A nanobody against a nicotinamide N-methyltransferase-like protein

The binder covers a surface where two helices lie beside the edge of a beta sheet, on a nicotinamide N-methyltransferase-like protein from jawed vertebrates. The exposed strand offers backbone groups and a mix of acidic and hydrophobic side chains, and a short loop borders a hydrophobic patch nearby. The binder is a nanobody of 114 residues. All structures and outcomes here are computed predictions, untested by experiment.

Target sequence: MEIGFSDGDYYEEKFDSRVFLETYFNSTFGHRQENEFLAFTLKNLVNVFSSGPKFRRLLEIGSGPCLHFALCASGHATEMVLSDFVPSNCQEIELWLKNDAGAFDWSHFAKLVCELEGNREKWTEKERKLRDSIKQVLRCDVNQTNPLDPVELEPVDCLMTSLCLEVACKDKAAYCAALRNVTALLKPGGVLIMNGVLNQTFYTVNNHKFSCVKFDQAFLRNILKEVGYEIEQLEIFDGLDKSQNTLSDFNAIFFLVAQKNKNAPC

Starting nanobody: QVQLVESGGGLVQAEGSLRLSCLVSGDKFNRFAAGWYRQAPGKQREFVARIYTQGLTDYADSVRGRFTISKDNSKKTLYLQMGSLQPEDTAVYYCRLSLLTSYWGQGTQVTVSS

Predicted structure:
């Protein structure tokens, strides 16, 4: 059964940030597929950040209410900017930054990230460094030429995005345009880290379905090249057990690292 | 400390075949994407092929279907099987490991005569 495009008004009305966190990011994880998705993602993120130079400034586009990407980047970027379309998602991040008693507990992810780095006992320091590094939490709309409008941010060294463009866009043409919009926020020679799903048409939060642009690996590779990236890392995981998944319909997950061409002339 | 040593270059007739090897010292081979680049005289270095850590591959359009990249994790060796070679494939071929930071070999000369 096909669903129509989930626009911004639908997201503001129906997307429940805390239910999303409890559904997909609970300490015990949900069903087995969610555990495999997060394990794949965190392992790849830790490998990327442990392997390269420290970034001066890093931007996350479409963070949702989530800190697991930012936790992996903690200690590997001097300054971070997080951003999302849904105001309640930004509010969840702000609660955590203030160390508010009502904040979602990310300590199980901080511990896991530190364990993958070989220093599980340093998870409180990981959280403190992250709070020090996040300088802003901004509204973003990837369908605008400047996704951070009205904020004029200098281009960053590293851009991270996960599960954002495919849900923010009504079709592949809009996906391509959105990718160009966020790419303008990245310096020439800068690093894109992208994580997402292949062949997904929907996902579910609090019994509401949200649309997703369906695409495969060939489309993804082609559009990144067309926009001006060279893919440095591409990992696909398609061994997921889907037998009990009623929340979404993707058939594989991807993780990639790409570099924006330094010599992309006008 | 990572060192990359290419071998297998040489002179070959057009339509011939050649297999390049790249031996990687150190413990980074399984953590990095690995690839081949080439540089012809007077030209900029260009991408040839890449194999990602879990086995996916990518090729330049000019070599797709003629070249095959592979690796042997136990030997820490990257390979490039080159077939249907043409004079335009003449270049120094470089092995590369890369994830945010690039490590390069010294290069091996491949010359394709008509």
């Amino acid at each position: 059964m096909e669903i129509g495009f989930s626009d911004g008004d639908y997201y503001e009305e129906k997307f429940d940030s805390r239910v999303f966190l409890e559904t997909y990011f609970n300490s015990t994880f949900g069903h087995r597929q969610e555990n495999e998705f997060l394990a794949f993602t965190l392992k790849n993120l830790v490998n990327v950040f442990s392997s390269g130079p420290k970034f001066r400034r890093l931007l996350e586009i479409g963070s949702g209410p989530c800190l697991h990407f930012a936790l992996c980047a903690s200690g590997h970027a001097t300054e971070m900017v997080l951003s999302d379309f849904v105001p309640s998602n930004c509010q969840e991040i702000e609660l955590w930054l203030k160390n508010d008693a009502g904040a979602f507990d990310w300590s199980h992810f901080a511990k896991l990230v530190c364990e993958l780095e070989g220093n599980r006992e340093k998870w409180t320091e990981k959280e403190r460094k992250l709070r020090d590094s996040i300088k802003q939490v901004l509204r973003c709309d990837v369908n605008q030429t400047n996704p951070l409008d009205p904020v004029e941010l200098e281009p960053v060294d590293c851009l991270m995005t996960s599960l954002c463009l495919e849900v923010a866009c009504k079709d592949k043409a809009a996906y391509c345009a959105a990718l160009r919009n966020v790419t303008a926020l990245l310096k020439p020679g800068g690093v894109l880290i992208m994580n997402g799903v292949l062949n997904q048409t929907f996902y579910t939060v609090n019994n509401h379905k949200f649309s997703c642009v369906k695409f495969d690996q060939a489309f993804l590779r082609n559009i990144l090249k067309e926009v001006g990236y060279e893919i440095e890392q591409l990992e696909i995981f398609d061994g997921l057990d889907k037998s009990q998944n009623t929340l979404s319909d993707f058939n594989a997950i991807f993780f990639l690292v790409a570099q924006k061409n330094k010599n992309a002339p006008c | 400390q990572v060192q990359l040593v290419e071998s297998g270059g040489g002179l070959v007739q057009a339509e011939g075949s050649l297999r390049l090897s790249c031996l990687v010292s150190g413990d980074k081979f399984n953590r990095f994407a690995a690839g081949w680049y080439r540089q012809a005289p007077g030209k900029q270095r260009e991408f040839v092929a890449r194999i990602y850590t879990q086995g996916l591959t990518d090729y330049a359009d000019s070599v797709r279907g003629r070249f095959t990249i592979s690796k042997d994790n136990s030997k820490k060796t990257l390979y490039l099987q080159m077939g249907s070679l043409q004079p335009e494939d003449t270049a120094v071929y470089y092995c590369r490991l890369s994830l945010l930071t690039s490590y390069w070999g010294q290069g091996t000369q491949v010359t394709v005569s008509s």

Numbering runs sequentially along each chain and follows no antibody scheme. At the start, CDR1 meets the target helix carrying Asn47, Ser50 and Ser51. CDR2 follows the target strand from Glu230 to Ile236 and reaches Arg221 on the other helix. CDR3 contacts the target's Glu232 and the patch around Val48, Val191 and Val257. Each trial makes replacements in the nanobody and is compared with the reference, the best design up to that point.

The first trial combines R50K in CDR2 with S98A in CDR3. Arg50 forms a salt bridge with target Glu230 and a hydrogen bond to the backbone of Ile231, while Ser98 hydrogen-bonds to target Glu232. The pair is predicted to boost binding, and both replacements enter the reference. Lys50 keeps the arginine's interactions, Ala98 only grazes Glu232, and the nanobody's framework Tyr37 loses its hydrogen bond to Glu230. These contacts do not explain the gain, and neither replacement can be credited alone.

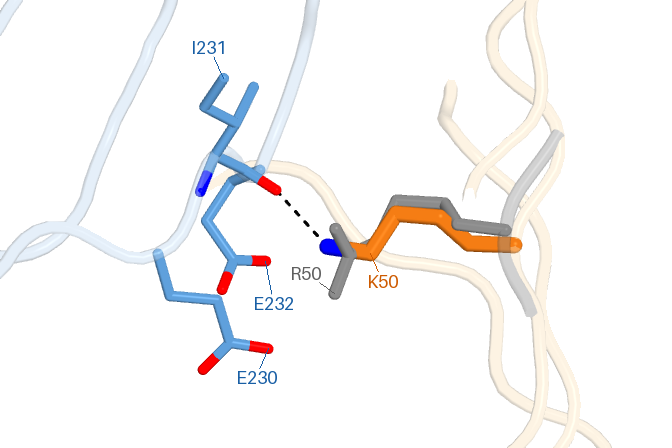
R50K beside target Glu230, Ile231 and Glu232, with the old side chain gray, the new one orange and target residues blue. These views use one predicted model apiece and draw its polar contacts as dashes; the description keeps to bonds found in a majority of the models.

Next comes L100V in CDR3, where the leucine rests against the target's Gly52, Val191 and Val257. Predicted affinity falls sharply, and the reference stands. The variant cannot be placed reliably on the target. Valine is shorter and branches close to the backbone, so it probably cannot reach into the patch that leucine fills.

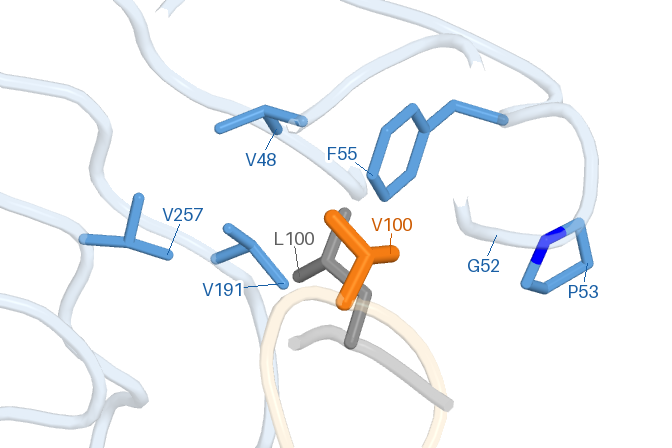
L100V with target Val48, Gly52, Pro53, Phe55, Val191 and Val257.

R31F in CDR1 is tried together with T57Y in CDR2. Arg31 lies against target Asn47, hydrogen-bonds to it through backbone and side chain, and also bonds to Ser50. The backbone of Thr57 hydrogen-bonds to target Arg221. This variant ranks far worse and is set aside. Phe31 merely brushes the target's Asn47 and Gln233, and Tyr57 hardly meets Arg221. Losing polar contacts at both sites is a plausible cause, though the blame cannot be divided.

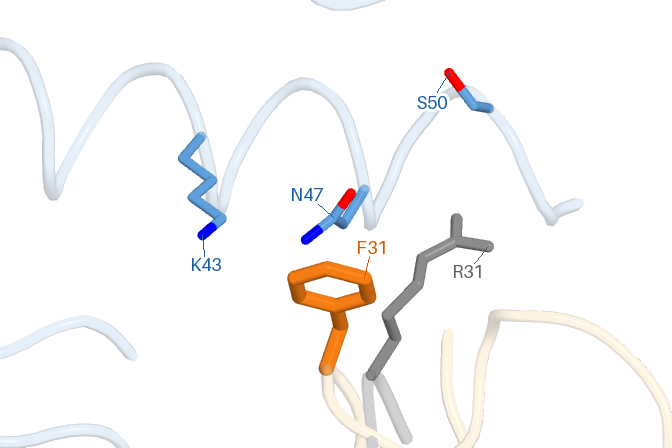
R31F near target Lys43, Asn47 and Ser50.

R96Y replaces the CDR3 arginine that forms a salt bridge with target Glu232. The change is expected to reduce affinity greatly, so Arg96 stays. No dependable binding pose emerges. Tyrosine can donate a hydrogen bond but has no positive charge, and it likely leaves the glutamate poorly compensated while adding a rigid ring.

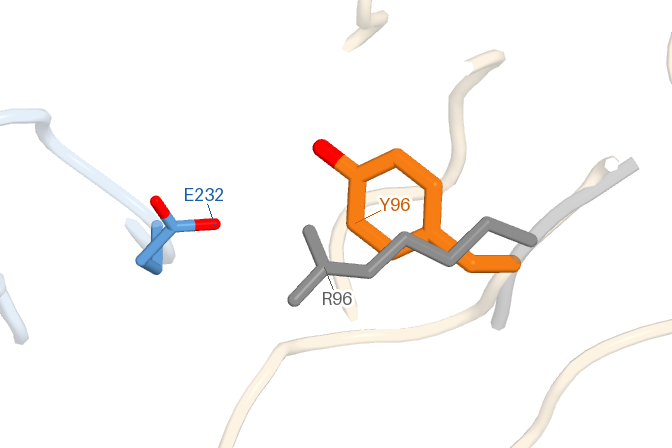
R96Y opposite target Glu232.

K50S changes the lysine that pairs with target Glu230 and bonds to the Ile231 backbone. The result is far inferior by the score, and lysine is retained. The position of the nanobody on the target becomes uncertain. Arginine and lysine both support the interface from here, which suggests a need for length and positive charge, and serine has neither.

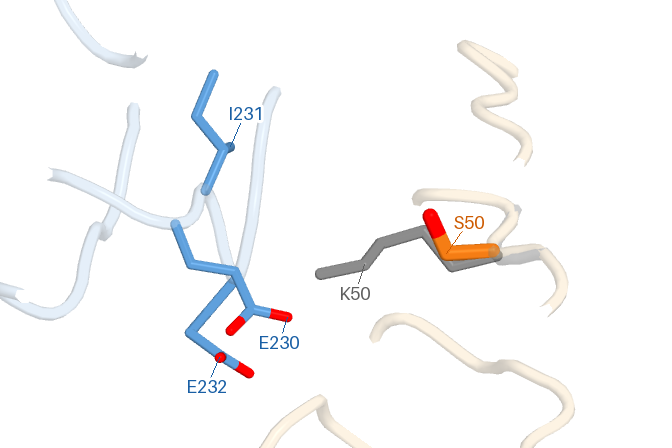
K50S, laid onto the earlier design's pose, with target Glu230, Ile231 and Glu232.

R31Q returns to the CDR1 arginine that contacts target Asn47 and Ser50, this time as a single replacement. It is predicted to diminish binding and is not kept. Gln31 makes only glancing contact with the target's Asn47 and Gln233, and the nanobody's Tyr52 stops packing against Glu232. Like phenylalanine, glutamine fails to preserve the hydrogen bonds, so arginine's reach and multiple donor groups seem to matter more than polarity alone.

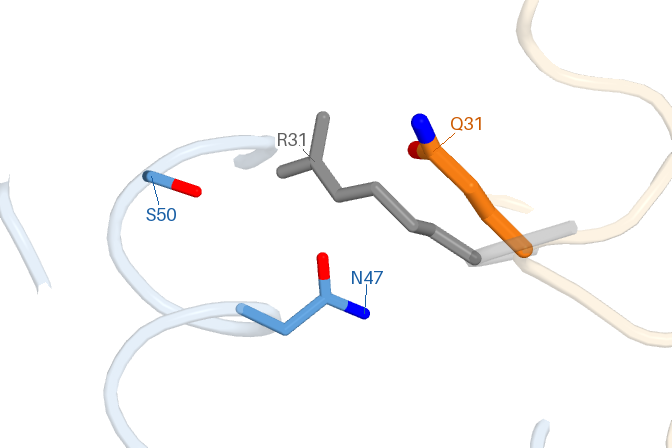
R31Q beside target Asn47 and Ser50.

F32L alters the neighboring phenylalanine, which leans on target Ser51. Predicted affinity is essentially unchanged, and the reference keeps Phe32. Leucine scarcely reaches Ser51, so the ring's contact with this small polar residue apparently contributes little.

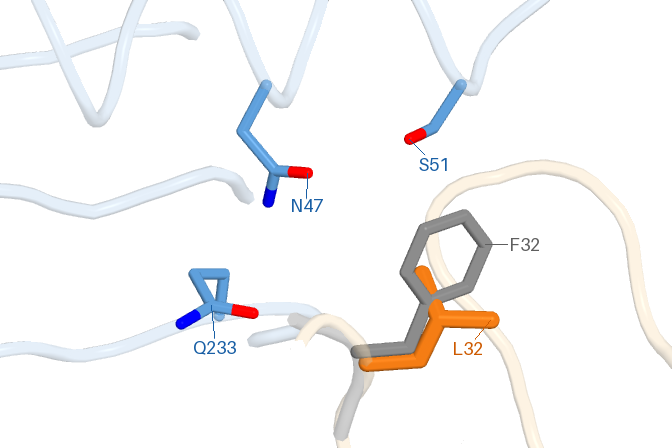
F32L with target Asn47, Ser51 and Gln233.

In D58E, the residue replaced is the CDR2 aspartate that forms a salt bridge with target Arg221. The variant ranks much worse and is dropped. It yields no trustworthy arrangement of the complex, although the charge is conserved. The extra methylene may put the carboxylate in the wrong place for the arginine.

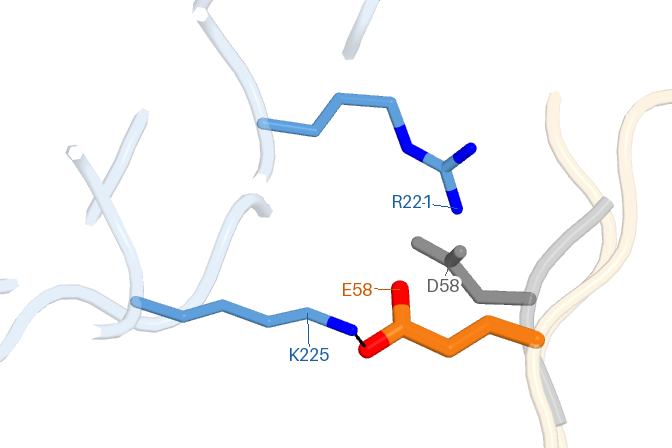
D58E near target Arg221 and Lys225.

T53D acts on a CDR2 threonine that packs against target Glu235 and hydrogen-bonds to it through both backbone and side chain. A large drop in affinity is predicted, leaving the reference as it is. The model finds no convincing way to dock this variant. Aspartate would bring a negative charge right beside Glu235, and repulsion is the likely problem.

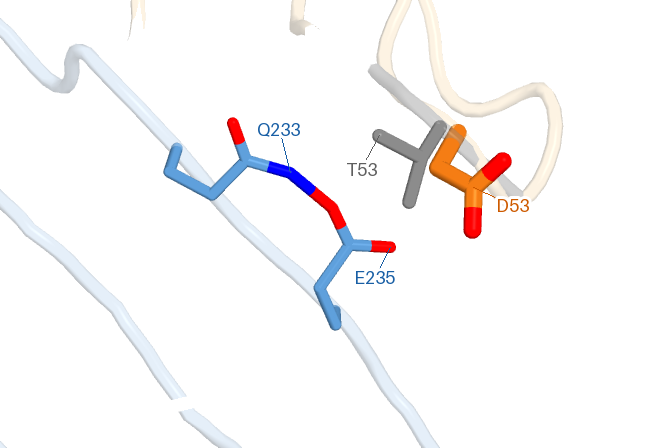
T53D, laid onto the earlier design's pose, with target Gln233 and Glu235.

L56Q exchanges the CDR2 leucine that sits on target Leu234. It proves inferior by the score, and leucine remains. Gln56 only skims the target's Gln217, Arg221, Leu234 and Ile236. Elsewhere in the nanobody, Tyr37 regains its bond to Glu230, but Tyr52 loses its packing on Glu232 and Leu99 its packing on Asn47. An amide is probably a poor partner for this hydrophobic part of the strand, and the effect seems to spread across the interface.

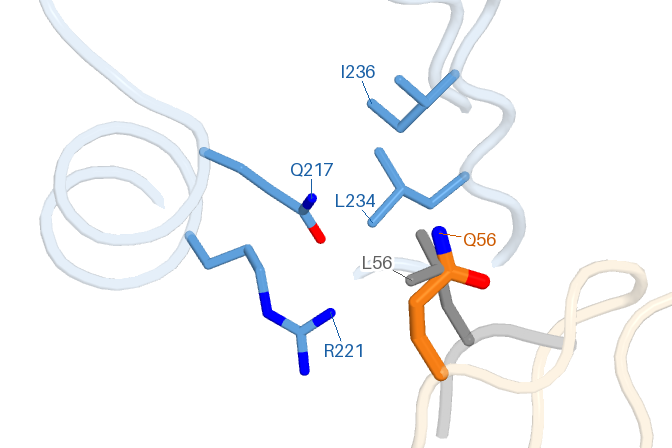
L56Q among target Gln217, Arg221, Leu234 and Ile236.

A98G removes the methyl group of the CDR3 alanine, which has only slight contact with target Glu232. This is predicted to diminish binding severely, so Ala98 is kept. The variant has no reliable pose, which the loss of so small a contact does not explain. Glycine is more flexible than serine or alanine and may loosen the loop that presents the nanobody's Arg96, Leu99 and Leu100.

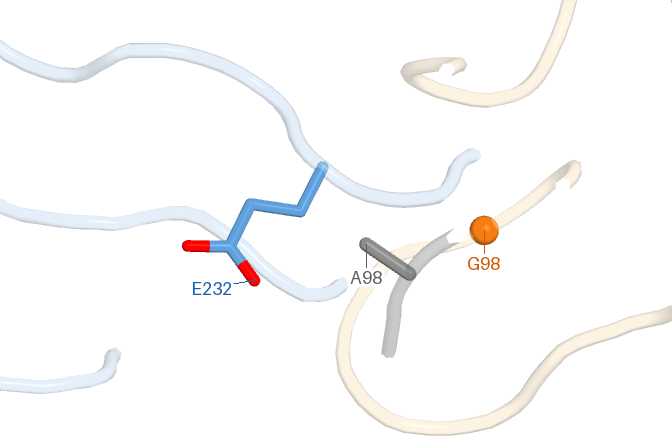
A98G next to target Glu232.

T53I revisits the threonine that packs on and hydrogen-bonds to target Glu235. Predicted affinity rises, and the variant becomes the reference. Ile53 gives up the side-chain hydrogen bond but keeps the backbone one, and it packs against both Gln233 and Glu235 of the target. Isoleucine shares threonine's beta branching and probably covers the aliphatic parts of those side chains better, without the charge that aspartate brings.

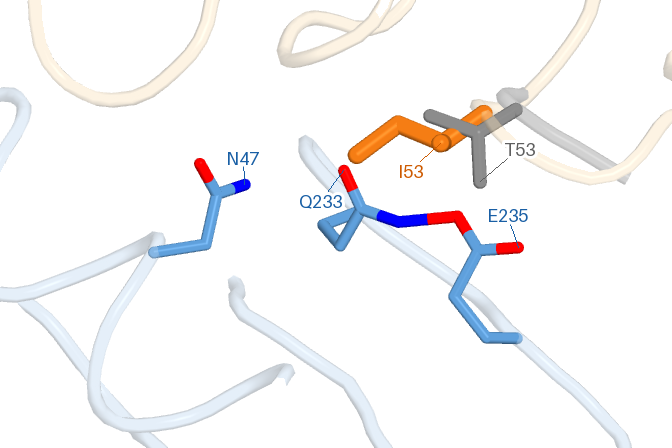
T53I with target Asn47, Gln233 and Glu235.

A33T changes a CDR1 alanine that lies just within reach of target Glu232. The replacement is expected to enhance affinity and is carried forward alongside Ile53. Thr33 hydrogen-bonds to the backbone of Glu232, while the nanobody's Arg31 loses its bond to target Ser50. The exposed strand edge offers backbone partners, and engaging one with a short side chain plausibly outweighs that loss.

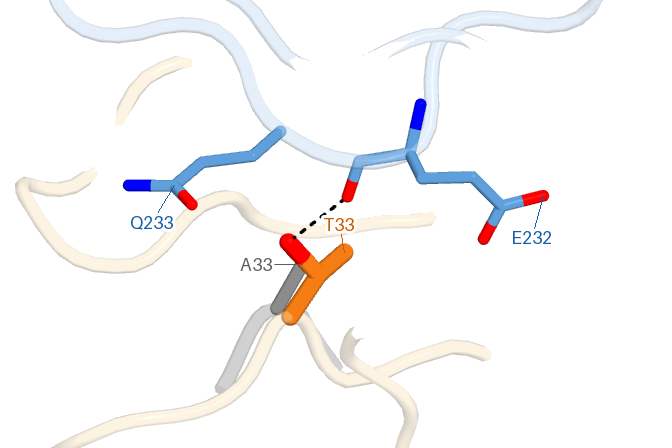
A33T beside target Glu232 and Gln233.

I53Y replaces the isoleucine, which in the current reference packs on target Gln233 and makes a backbone hydrogen bond to Glu235. It ranks far worse, and Ile53 stays. Tyr53 keeps the backbone bond but packs on Glu235 instead of Gln233, and the nanobody's Arg31 loses a hydrogen bond to target Ser51. The ring may be too bulky for a site that accommodates threonine and isoleucine, disturbing CDR1 nearby.

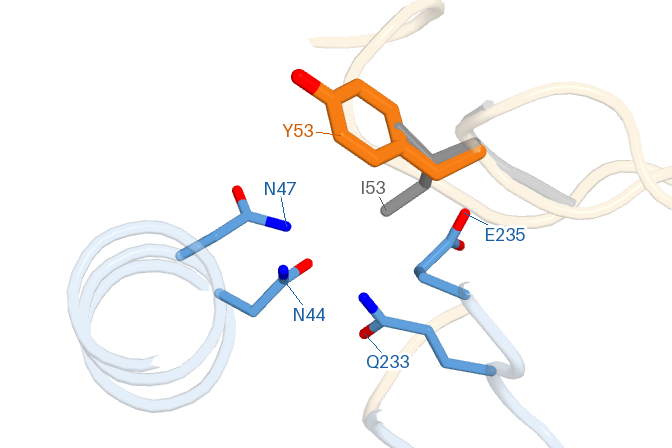
I53Y with target Asn44, Asn47, Gln233 and Glu235.

D58N turns the aspartate paired with target Arg221 into its neutral amide. Predicted affinity falls steeply, and the replacement is rejected. Asn58 makes little contact with the arginine. Asparagine keeps the size and glutamate keeps the charge, yet both fare badly, so the site appears to need both properties together.

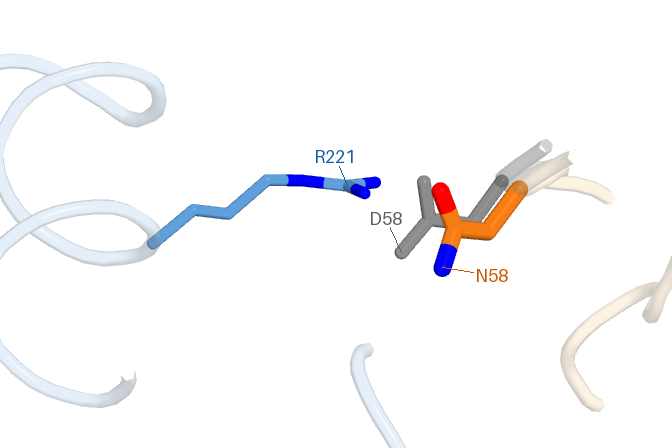
D58N opposite target Arg221.

The best design overall carries A33T, R50K, T53I and S98A. It ranks far better than the starting nanobody, and its interface is predicted with confidence.

Final nanobody: QVQLVESGGGLVQAEGSLRLSCLVSGDKFNRFTAGWYRQAPGKQREFVAKIYIQGLTDYADSVRGRFTISKDNSKKTLYLQMGSLQPEDTAVYYCRLALLTSYWGQGTQVTVSS

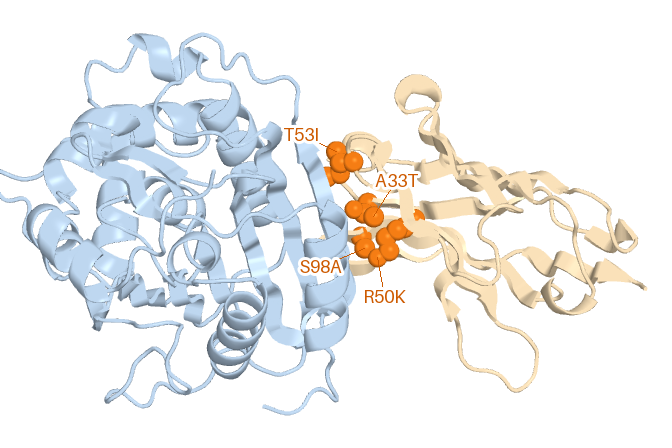
The whole final complex, with the target pale blue, the nanobody pale orange and side chains that differ from the start as orange spheres.

The predictions favor a binder that follows the target's exposed strand and meets the surrounding charges precisely. On the nanobody, that means Arg96 opposite target Glu232, Asp58 opposite Arg221, and a long basic side chain at position 50. In the final model Lys50 holds the Ile231 backbone, although its earlier salt bridge to Glu230 is no longer seen. Thr33 and the backbones of Ile53 and Gln54 add hydrogen bonds along the strand, while Arg31 engages the target helix at Asn47 and Ser51.

For packing, the predictions favor compact, branched isoleucine at nanobody position 53, leucine at 56 against target Leu234 and Ile236, and leucine at 100 against Pro53, Val191 and Val257. The nanobody's Tyr52 and Leu99 also pack extensively but were never varied, and position 32 accepts leucine as readily as phenylalanine. The changes to avoid in the binder are removing the charge at 50, 58 or 96, lengthening the acid at 58, putting an acid or a large ring at 53, trading Arg31 or Leu56 for glutamine, shortening Leu100, and placing glycine at 98.